The target is a STAS/SEC14 domain-containing protein from Hymenobacter.

Target sequence: MTPELPYISITFRADLTLLIVRWLRDVSQAELQQGYGQVLAIALEHQARHWLIDSRRRNQSDEAMVSWLAQEYLPGISARLQGQSVRLACLVAATWQPAAAGATPLAVLAKAPAQGSSHYHIQLFGDEGAAMQWLRDRE

Starting minibinder sequence: SEESRRYLASLAEKLLKNPSKSLEETMEILYRAGRDVKKETGESGLVFYEIYKKPFSAYYEKIGDREKRELVENFLSFYFLL

Computed backbone of the complex, before any changes:
Amino acid sequence: MTPELPYISITFRADLTLLIVRWLRDVSQAELQQGYGQVLAIALEHQARHWLIDSRRRNQSDEAMVSWLAQEYLPGISARLQGQSVRLACLVAATWQPAAAGATPLAVLAKAPAQGSSHYHIQLFGDEGAAMQWLRDRE
Amino acid sequence: SEESRRYLASLAEKLLKNPSKSLEETMEILYRAGRDVKKETGESGLVFYEIYKKPFSAYYEKIGDREKRELVENFLSFYFLL
């Protein structure tokens, strides 16, 4: 039984072969990394290659969070899932703010491994139904 | 607003059609423009993601450079992600 974290809900829907991740509030860098660590652990348990990530209750981003996701977390997922392709549909709120000017990690993003070479694909959605449809589409 | 969306799309097309600046400089300009429009209008970051996809797609169809295409994809995905 995985310990429950108060800031993230992680549910595997076996009927949809879908990992549903819902961030329940804004989080610190430590909470982000701990939460996504649990997401990966559950994905490995179920061999989940299609992830819905609901970030609609988060209002902040910063350079360290984006850098960690792009450089450390996301490029390693497919290798942990036996090289299988992974799709992540990210739900963002209508009030979502881009990272502050001058704090944008452009040099960091330029150095991040390519999504295709790392065998993962991310798309952003405002509508959960559209996100679910994209995750159901055959590759 | 539709006027703000046309402004941002036109800016992206202008900067990418005849690139006198590096791709990184262009991305920085477009990031700041989107943020300024967001402050003024309250529009979603998802709007900027949708607006910029088409101009950038046209850009890298012209240049054929896979590494630049992947940089654009990373920028669009992570600039507005999480």

Every structure here is a model, and every statement about binding is a prediction drawn from that model, not a measurement.

Problem: What does L81H, in the binder's C-terminal tail, do to the starting design?

Solution: Predicted binding is reduced. L81 rests against target C90 and L124, whereas the histidine candidate cannot be placed on the target reliably. A polar ring probably suits this nonpolar strand surface less well than leucine. The starting design remains the current lead.

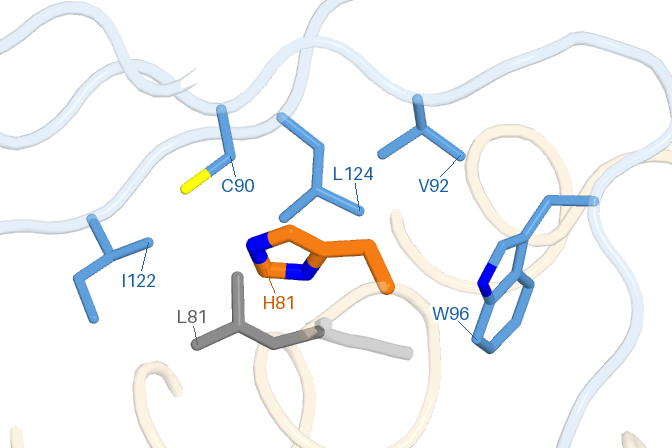
L81H is shown with the old side chain in gray, the new one in orange, and target residues including C90, V92 and L124 in blue. Each close-up shows one of several predicted models, with close polar atoms joined by dashes; the description keeps to bonds found in a majority of the models.

Problem: How does the binder fare with L46M, in its third helix?

Solution: The change reduces predicted binding. L46 nestles among target V92, L124 and F125, and with methionine no dependable complex emerges. Both side chains are hydrophobic, so leucine's branched shape may matter as much as its oily character.

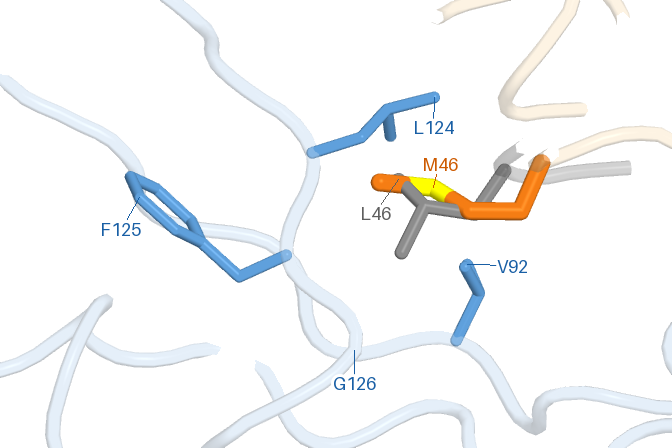
L46M appears beside target V92, L124 and F125.

Problem: What happens when Y31H, in the second helix, is paired with L46E?

Solution: Predicted binding is reduced, and the binder's placement becomes uncertain. In the current lead, Y31 lies against target P98, A100 and A101 and hydrogen bonds to the backbone of A99 and A101. Histidine has a shorter reach, while glutamate brings charge to the nonpolar site of L46. Either change could be responsible.

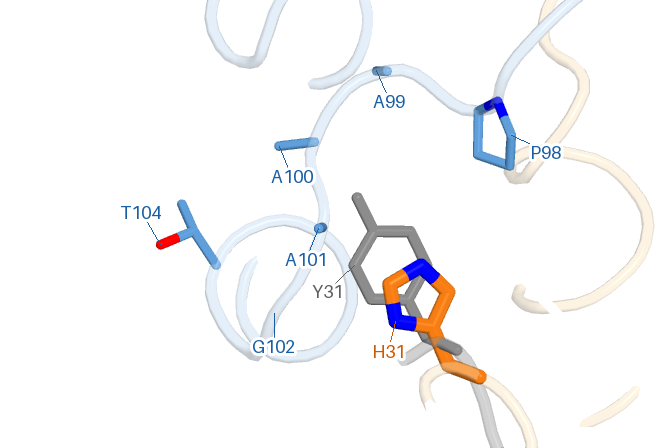
Y31H is seen with the target loop around P98, A99 and A101.

Problem: What comes of combining E28N in the second helix with F80L in the fourth?

Solution: This candidate has reduced predicted binding and no trustworthy bound arrangement. Beforehand, binder E28 leans on target L106, and F80 only grazes target W96, P98 and L124. Both replacements are smaller and may give up packing, but their effects cannot be separated.

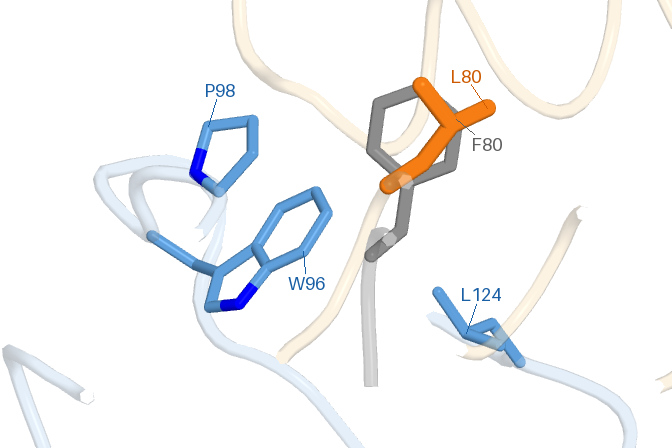
F80L is drawn with target W96, P98 and L124.

Problem: What does L46E do on its own?

Solution: It reduces predicted binding, with no need for an accompanying Y31H. The model no longer settles on a complex. A likely reason is the cost of taking a carboxylate out of water and setting it against target V92, L124 and F125, which offer no balancing charge.

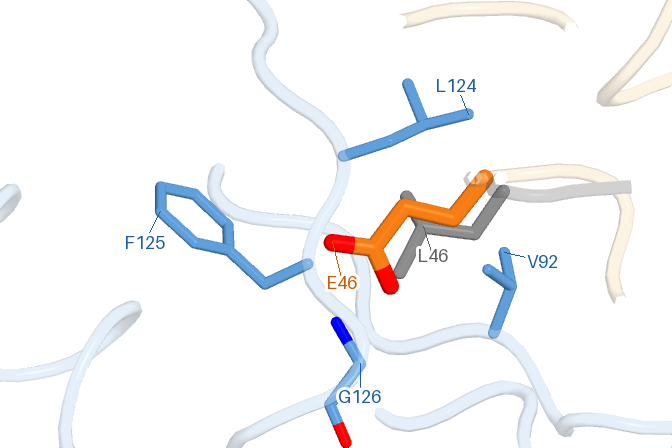
L46E, overlaid on the earlier pose, is shown near target V92, L124 and F125.

Problem: How does a candidate carrying L46W and F80V compare?

Solution: Predicted binding is reduced, and the new contacts cannot be read with confidence. Tryptophan may crowd the space leucine fills beside target V92, L124 and F125, while valine may lose the light contacts of binder F80. Neither change is isolated, and the starting design is still the current lead.

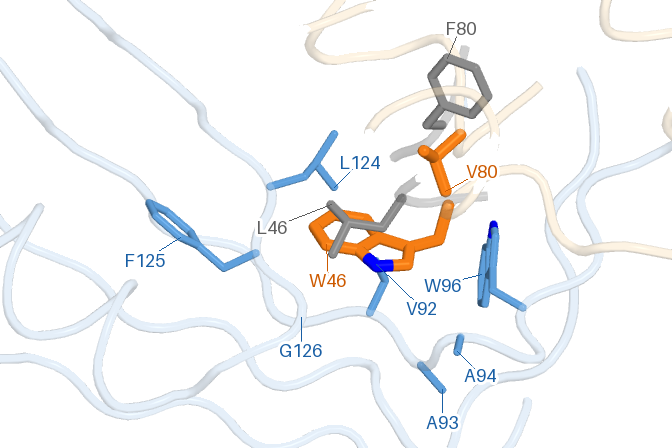
L46W and F80V appear with target residues including V92, W96, L124 and F125.

Problem: What is the effect of Y49I, in the third helix?

Solution: The result is reduced predicted binding. Y49 lies against target L124, but the isoleucine candidate finds no convincing position. A shorter side chain without a ring or hydroxyl may be unable to span the gap to that strand.

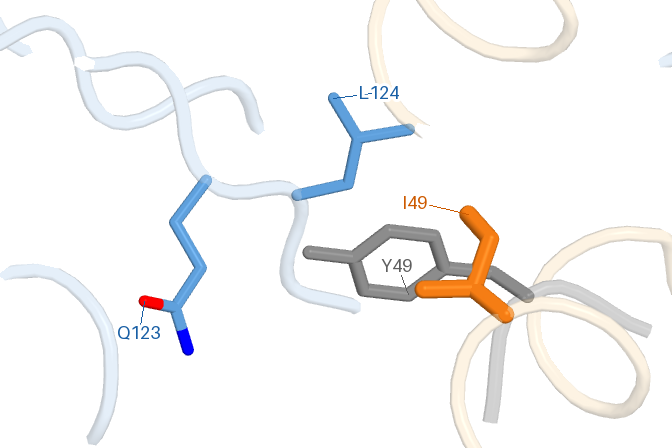
Y49I is shown next to target Q123 and L124.

Problem: What follows from F48P in the third helix together with Y79E in the fourth?

Solution: Together they reduce predicted binding and leave the complex ill defined. The old contacts explain little, since F48 has no consistent partner and Y79 only brushes target P98, A99, T104 and L109. Proline could disrupt its helix, or glutamate could be unwelcome near that largely nonpolar surface.

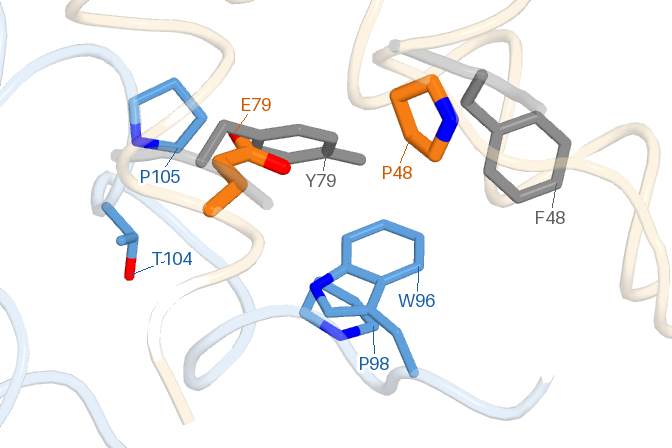
Y79E and F48P are drawn with target W96, P98, T104 and P105.

Problem: How does the design respond to F78L, in the fourth helix?

Solution: Predicted binding is greatly improved. F78 contacts target A70, L74, L109, Y120 and I122, of which leucine keeps L74 and L109. Nearby, binder E73 gains a hydrogen bond to target H121, and binder N74 now lies against target Y120 and bonds to its backbone. The smaller side chain seems to let the helix seat better along this strand. This candidate becomes the current lead.

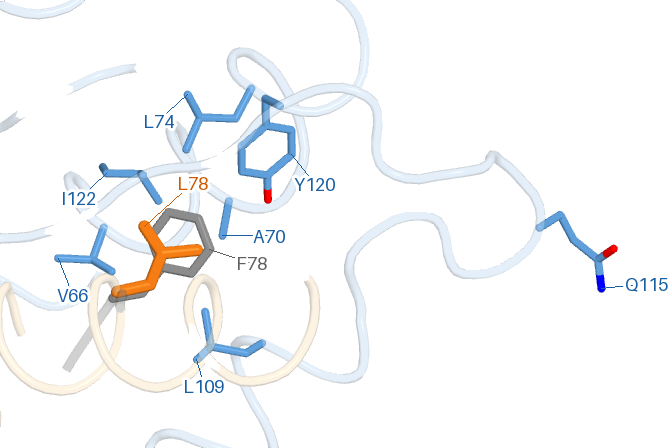
F78L is shown among target residues including A70, L74, L109, Y120 and I122.

Problem: With F78L in place, what does L82Q do at the binder's C-terminus?

Solution: It improves predicted binding. Leucine and glutamine both touch target V66 and share a backbone-to-backbone hydrogen bond with target A99, so the contacts do not explain the gain. A polar amide may simply be more comfortable at a chain end open to water. L82Q is carried forward.

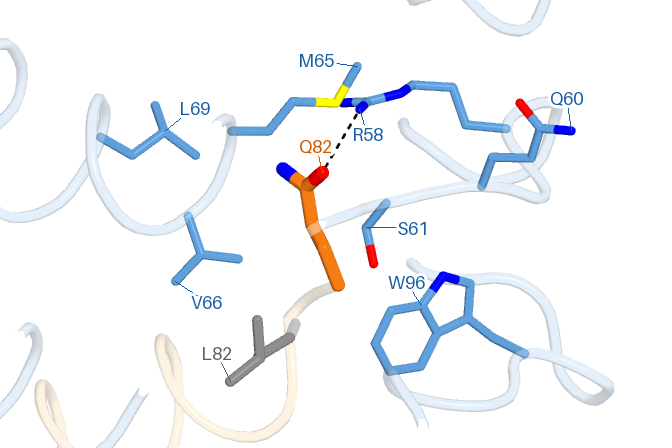
L82Q appears with target residues including S61, V66, L69 and W96.

Problem: What happens with E24M, in the second helix?

Solution: Predicted binding is sharply reduced, with no reliable placement of the binder. E24 rests on target L106 and hydrogen bonds to the backbone of target A107. Methionine could supply packing but is a poor substitute for a carboxylate in that bond, which may account for the loss.

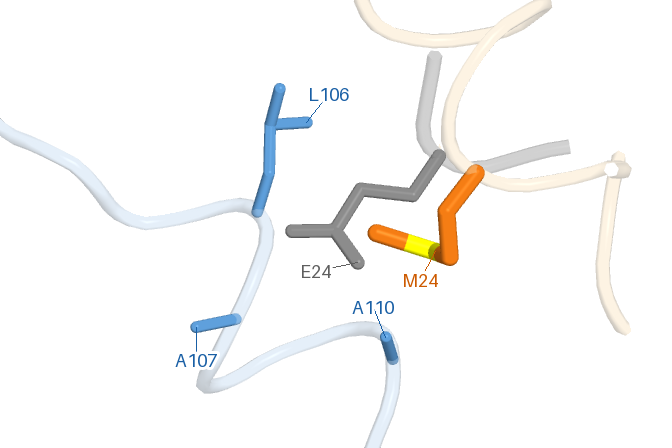
E24M, overlaid on the earlier pose, is seen beside target L106, A107 and A110.

Problem: How does Q82F compare with the current lead?

Solution: Its predicted binding is reduced. Phenylalanine keeps the contact with target V66 and the backbone bond to A99, and adds contacts with target E63 and P105. Touching more of the target is therefore no guarantee of a gain. As with leucine, a hydrophobic group may suit this terminus less well than glutamine, which stays.

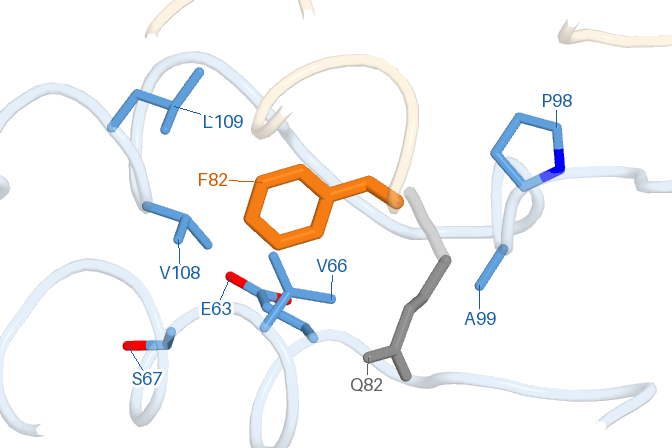
Q82F is drawn with target residues including E63, V66 and A99.

Problem: What does Y79L do in the fourth helix?

Solution: Predicted binding is improved. In the current lead, Y79 meets target P105, L106 and L109, while leucine retains only P105. A backbone hydrogen bond between binder G45 and target W96 also disappears. These losses do not explain the gain, though a compact nonpolar side chain may fit more easily here. Y79L joins F78L and L82Q.

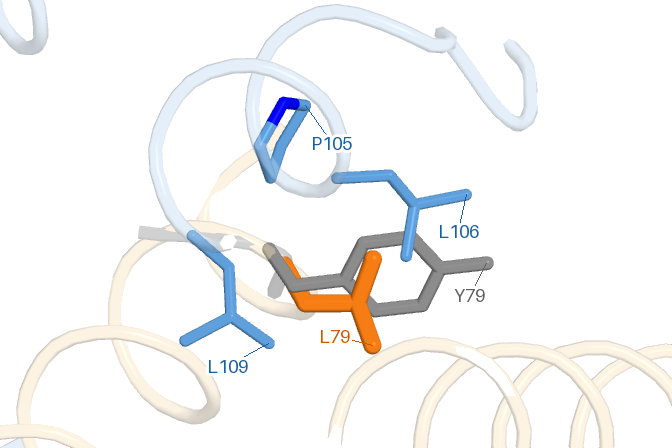
Y79L is shown with target P105, L106 and L109.

Problem: What is the outcome of Y49G?

Solution: Predicted binding is greatly reduced, and the bound arrangement becomes doubtful. By now Y49 both presses on target L124 and hydrogen bonds to its backbone. Glycine has no side chain to do either job, and its flexibility may also loosen the third helix.

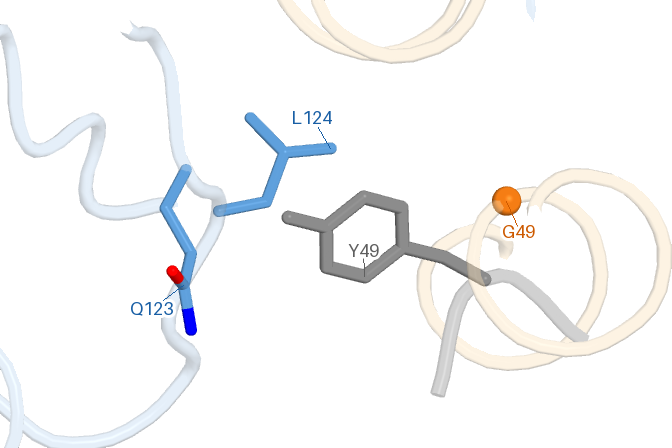
Y49G appears alongside target Q123 and L124.

Problem: How does K39E, in the second helix, affect the design?

Solution: Predicted binding is essentially unchanged. Neither lysine nor glutamate keeps a lasting contact with the target, which probably explains why reversing the charge matters so little. Elsewhere, binder K38, G45 and L78 pick up contacts with target Q97, W96 and L74, respectively, without a clear benefit. The change is not kept.

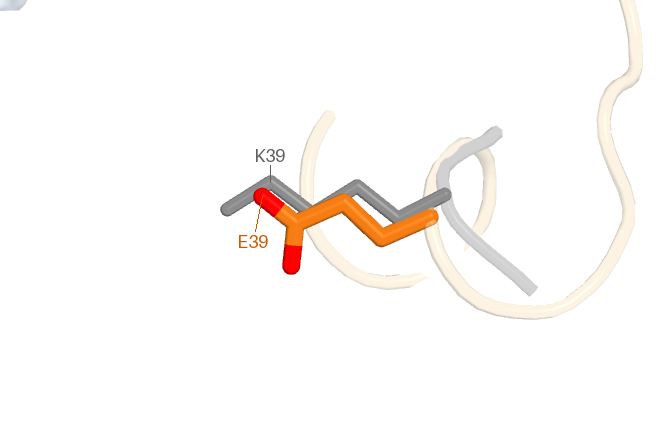
K39E is shown with no target residue close enough to draw.

Problem: What about R35E and K38H together, on the same helix?

Solution: The pair improves predicted binding. R35 only skims target A101, and K38 is similarly loose near target W96, Q97 and P98. Afterward, E35 sits against P98 and H38 against both W96 and P98. The shorter side chains appear to fit this target loop more snugly, although neither can be credited alone. Both enter the current lead.

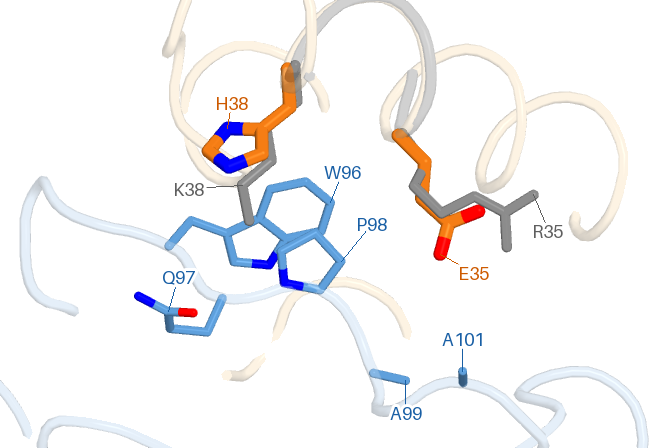
K38H and R35E are seen with target residues including W96, Q97, P98 and A101.

Problem: What does the fourth-helix change N74L produce?

Solution: Predicted binding is strongly reduced. Binder N74 hydrogen bonds to the backbone of target Y120 and I122 and lies against Y120, whereas leucine hardly reaches target L109. The binder shifts, bringing its V72 onto target Y120 and I122 and its S77 onto target P105. Meanwhile, its Y31 and H38 lose target W96, and its E35 loses target P98. The amide's bonds, which leucine cannot make, probably hold the binder in register.

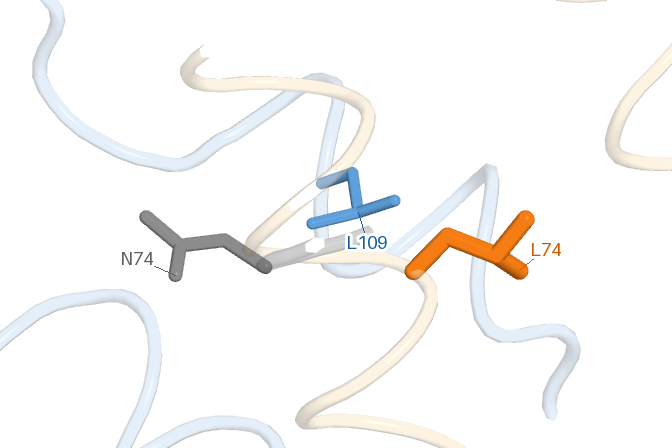
N74L is shown near target L109, with the old binder overlaid on the new pose.

Problem: How does the current lead respond to R32L, in the second helix?

Solution: Predicted binding is much reduced, and the model yields no credible complex. R32 makes only glancing contact with target A103 and T104, so direct contacts do not account for so large a loss. Its charge or its affinity for water may matter.

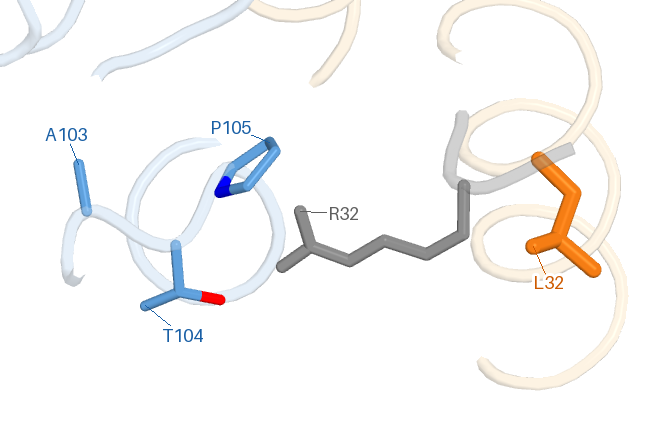
R32L, overlaid on the earlier pose, appears near target A103, T104 and P105.

Problem: What results from L79K combined with Q82G?

Solution: Predicted binding is reduced by a wide margin, leaving the binder's position unresolved. In the current lead, L79 touches target P105 and Q82 now rests on target W96. Lysine brings charge to a nonpolar contact, and glycine removes a packing side chain. Either or both could be the cause, and neither is kept.

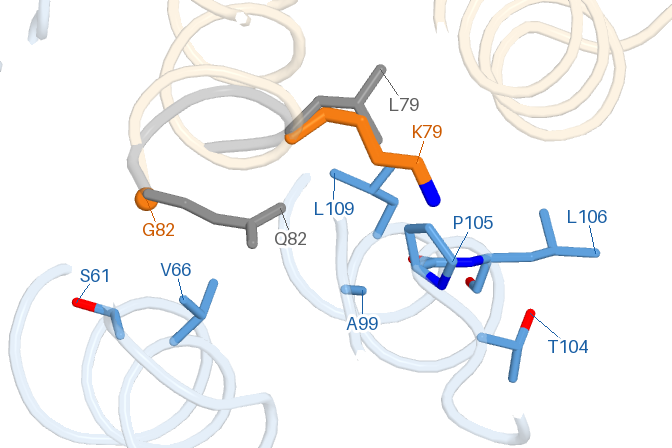
Q82G and L79K, overlaid on the earlier pose, are drawn with target residues including V66, A99, P105 and L109.

The best design overall carries R35E, K38H, F78L, Y79L and L82Q. Its predicted binding is greatly improved over the start, and its interface is modeled with confidence.

Final sequence: SEESRRYLASLAEKLLKNPSKSLEETMEILYRAGEDVHKETGESGLVFYEIYKKPFSAYYEKIGDREKRELVENFLSLLFLQ

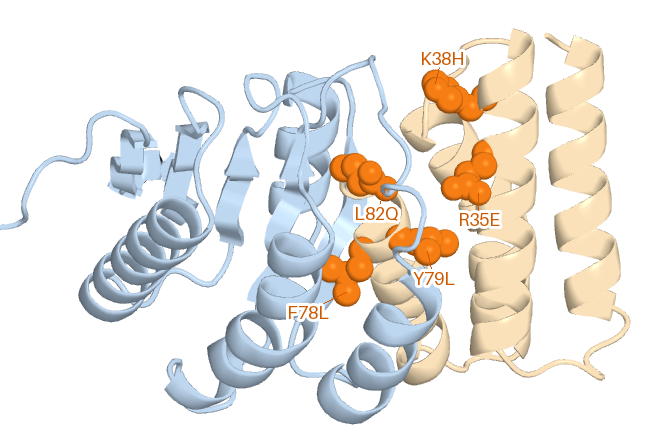
The whole final complex is shown with the target in pale blue, the binder in pale orange, and side chains that differ from the start as orange spheres.

Against this target, the predictions favor moderately sized nonpolar side chains at the hydrophobic contacts. Leucine serves at binder position 46 against target V92, L124 and F125, at 78 against A70, L74 and L109, at 79 against P105, and at 81 against C90. At 78 and 79, it does better than the original aromatic rings.

They also favor polar groups that can bond to the target strand from Y120 to L124. Binder N74 and Y49 reach its backbone, and both fare poorly when replaced. Binder K53, E73 and S77 add further hydrogen bonds, though their contributions are untested. The target loop around W96 and P98 is met by the rings of binder Y31, H38, F48 and F80, along with E35 and Q82. Glutamine is preferred to leucine or phenylalanine at that terminus.

The predictions argue against charge or a different shape at binder position 46, histidine at 81, smaller side chains at 49, and hydrophobic replacements for E24, R32 or N74. Charge at 79 and proline at 48 are also suspect, though each appears only in combination with another change.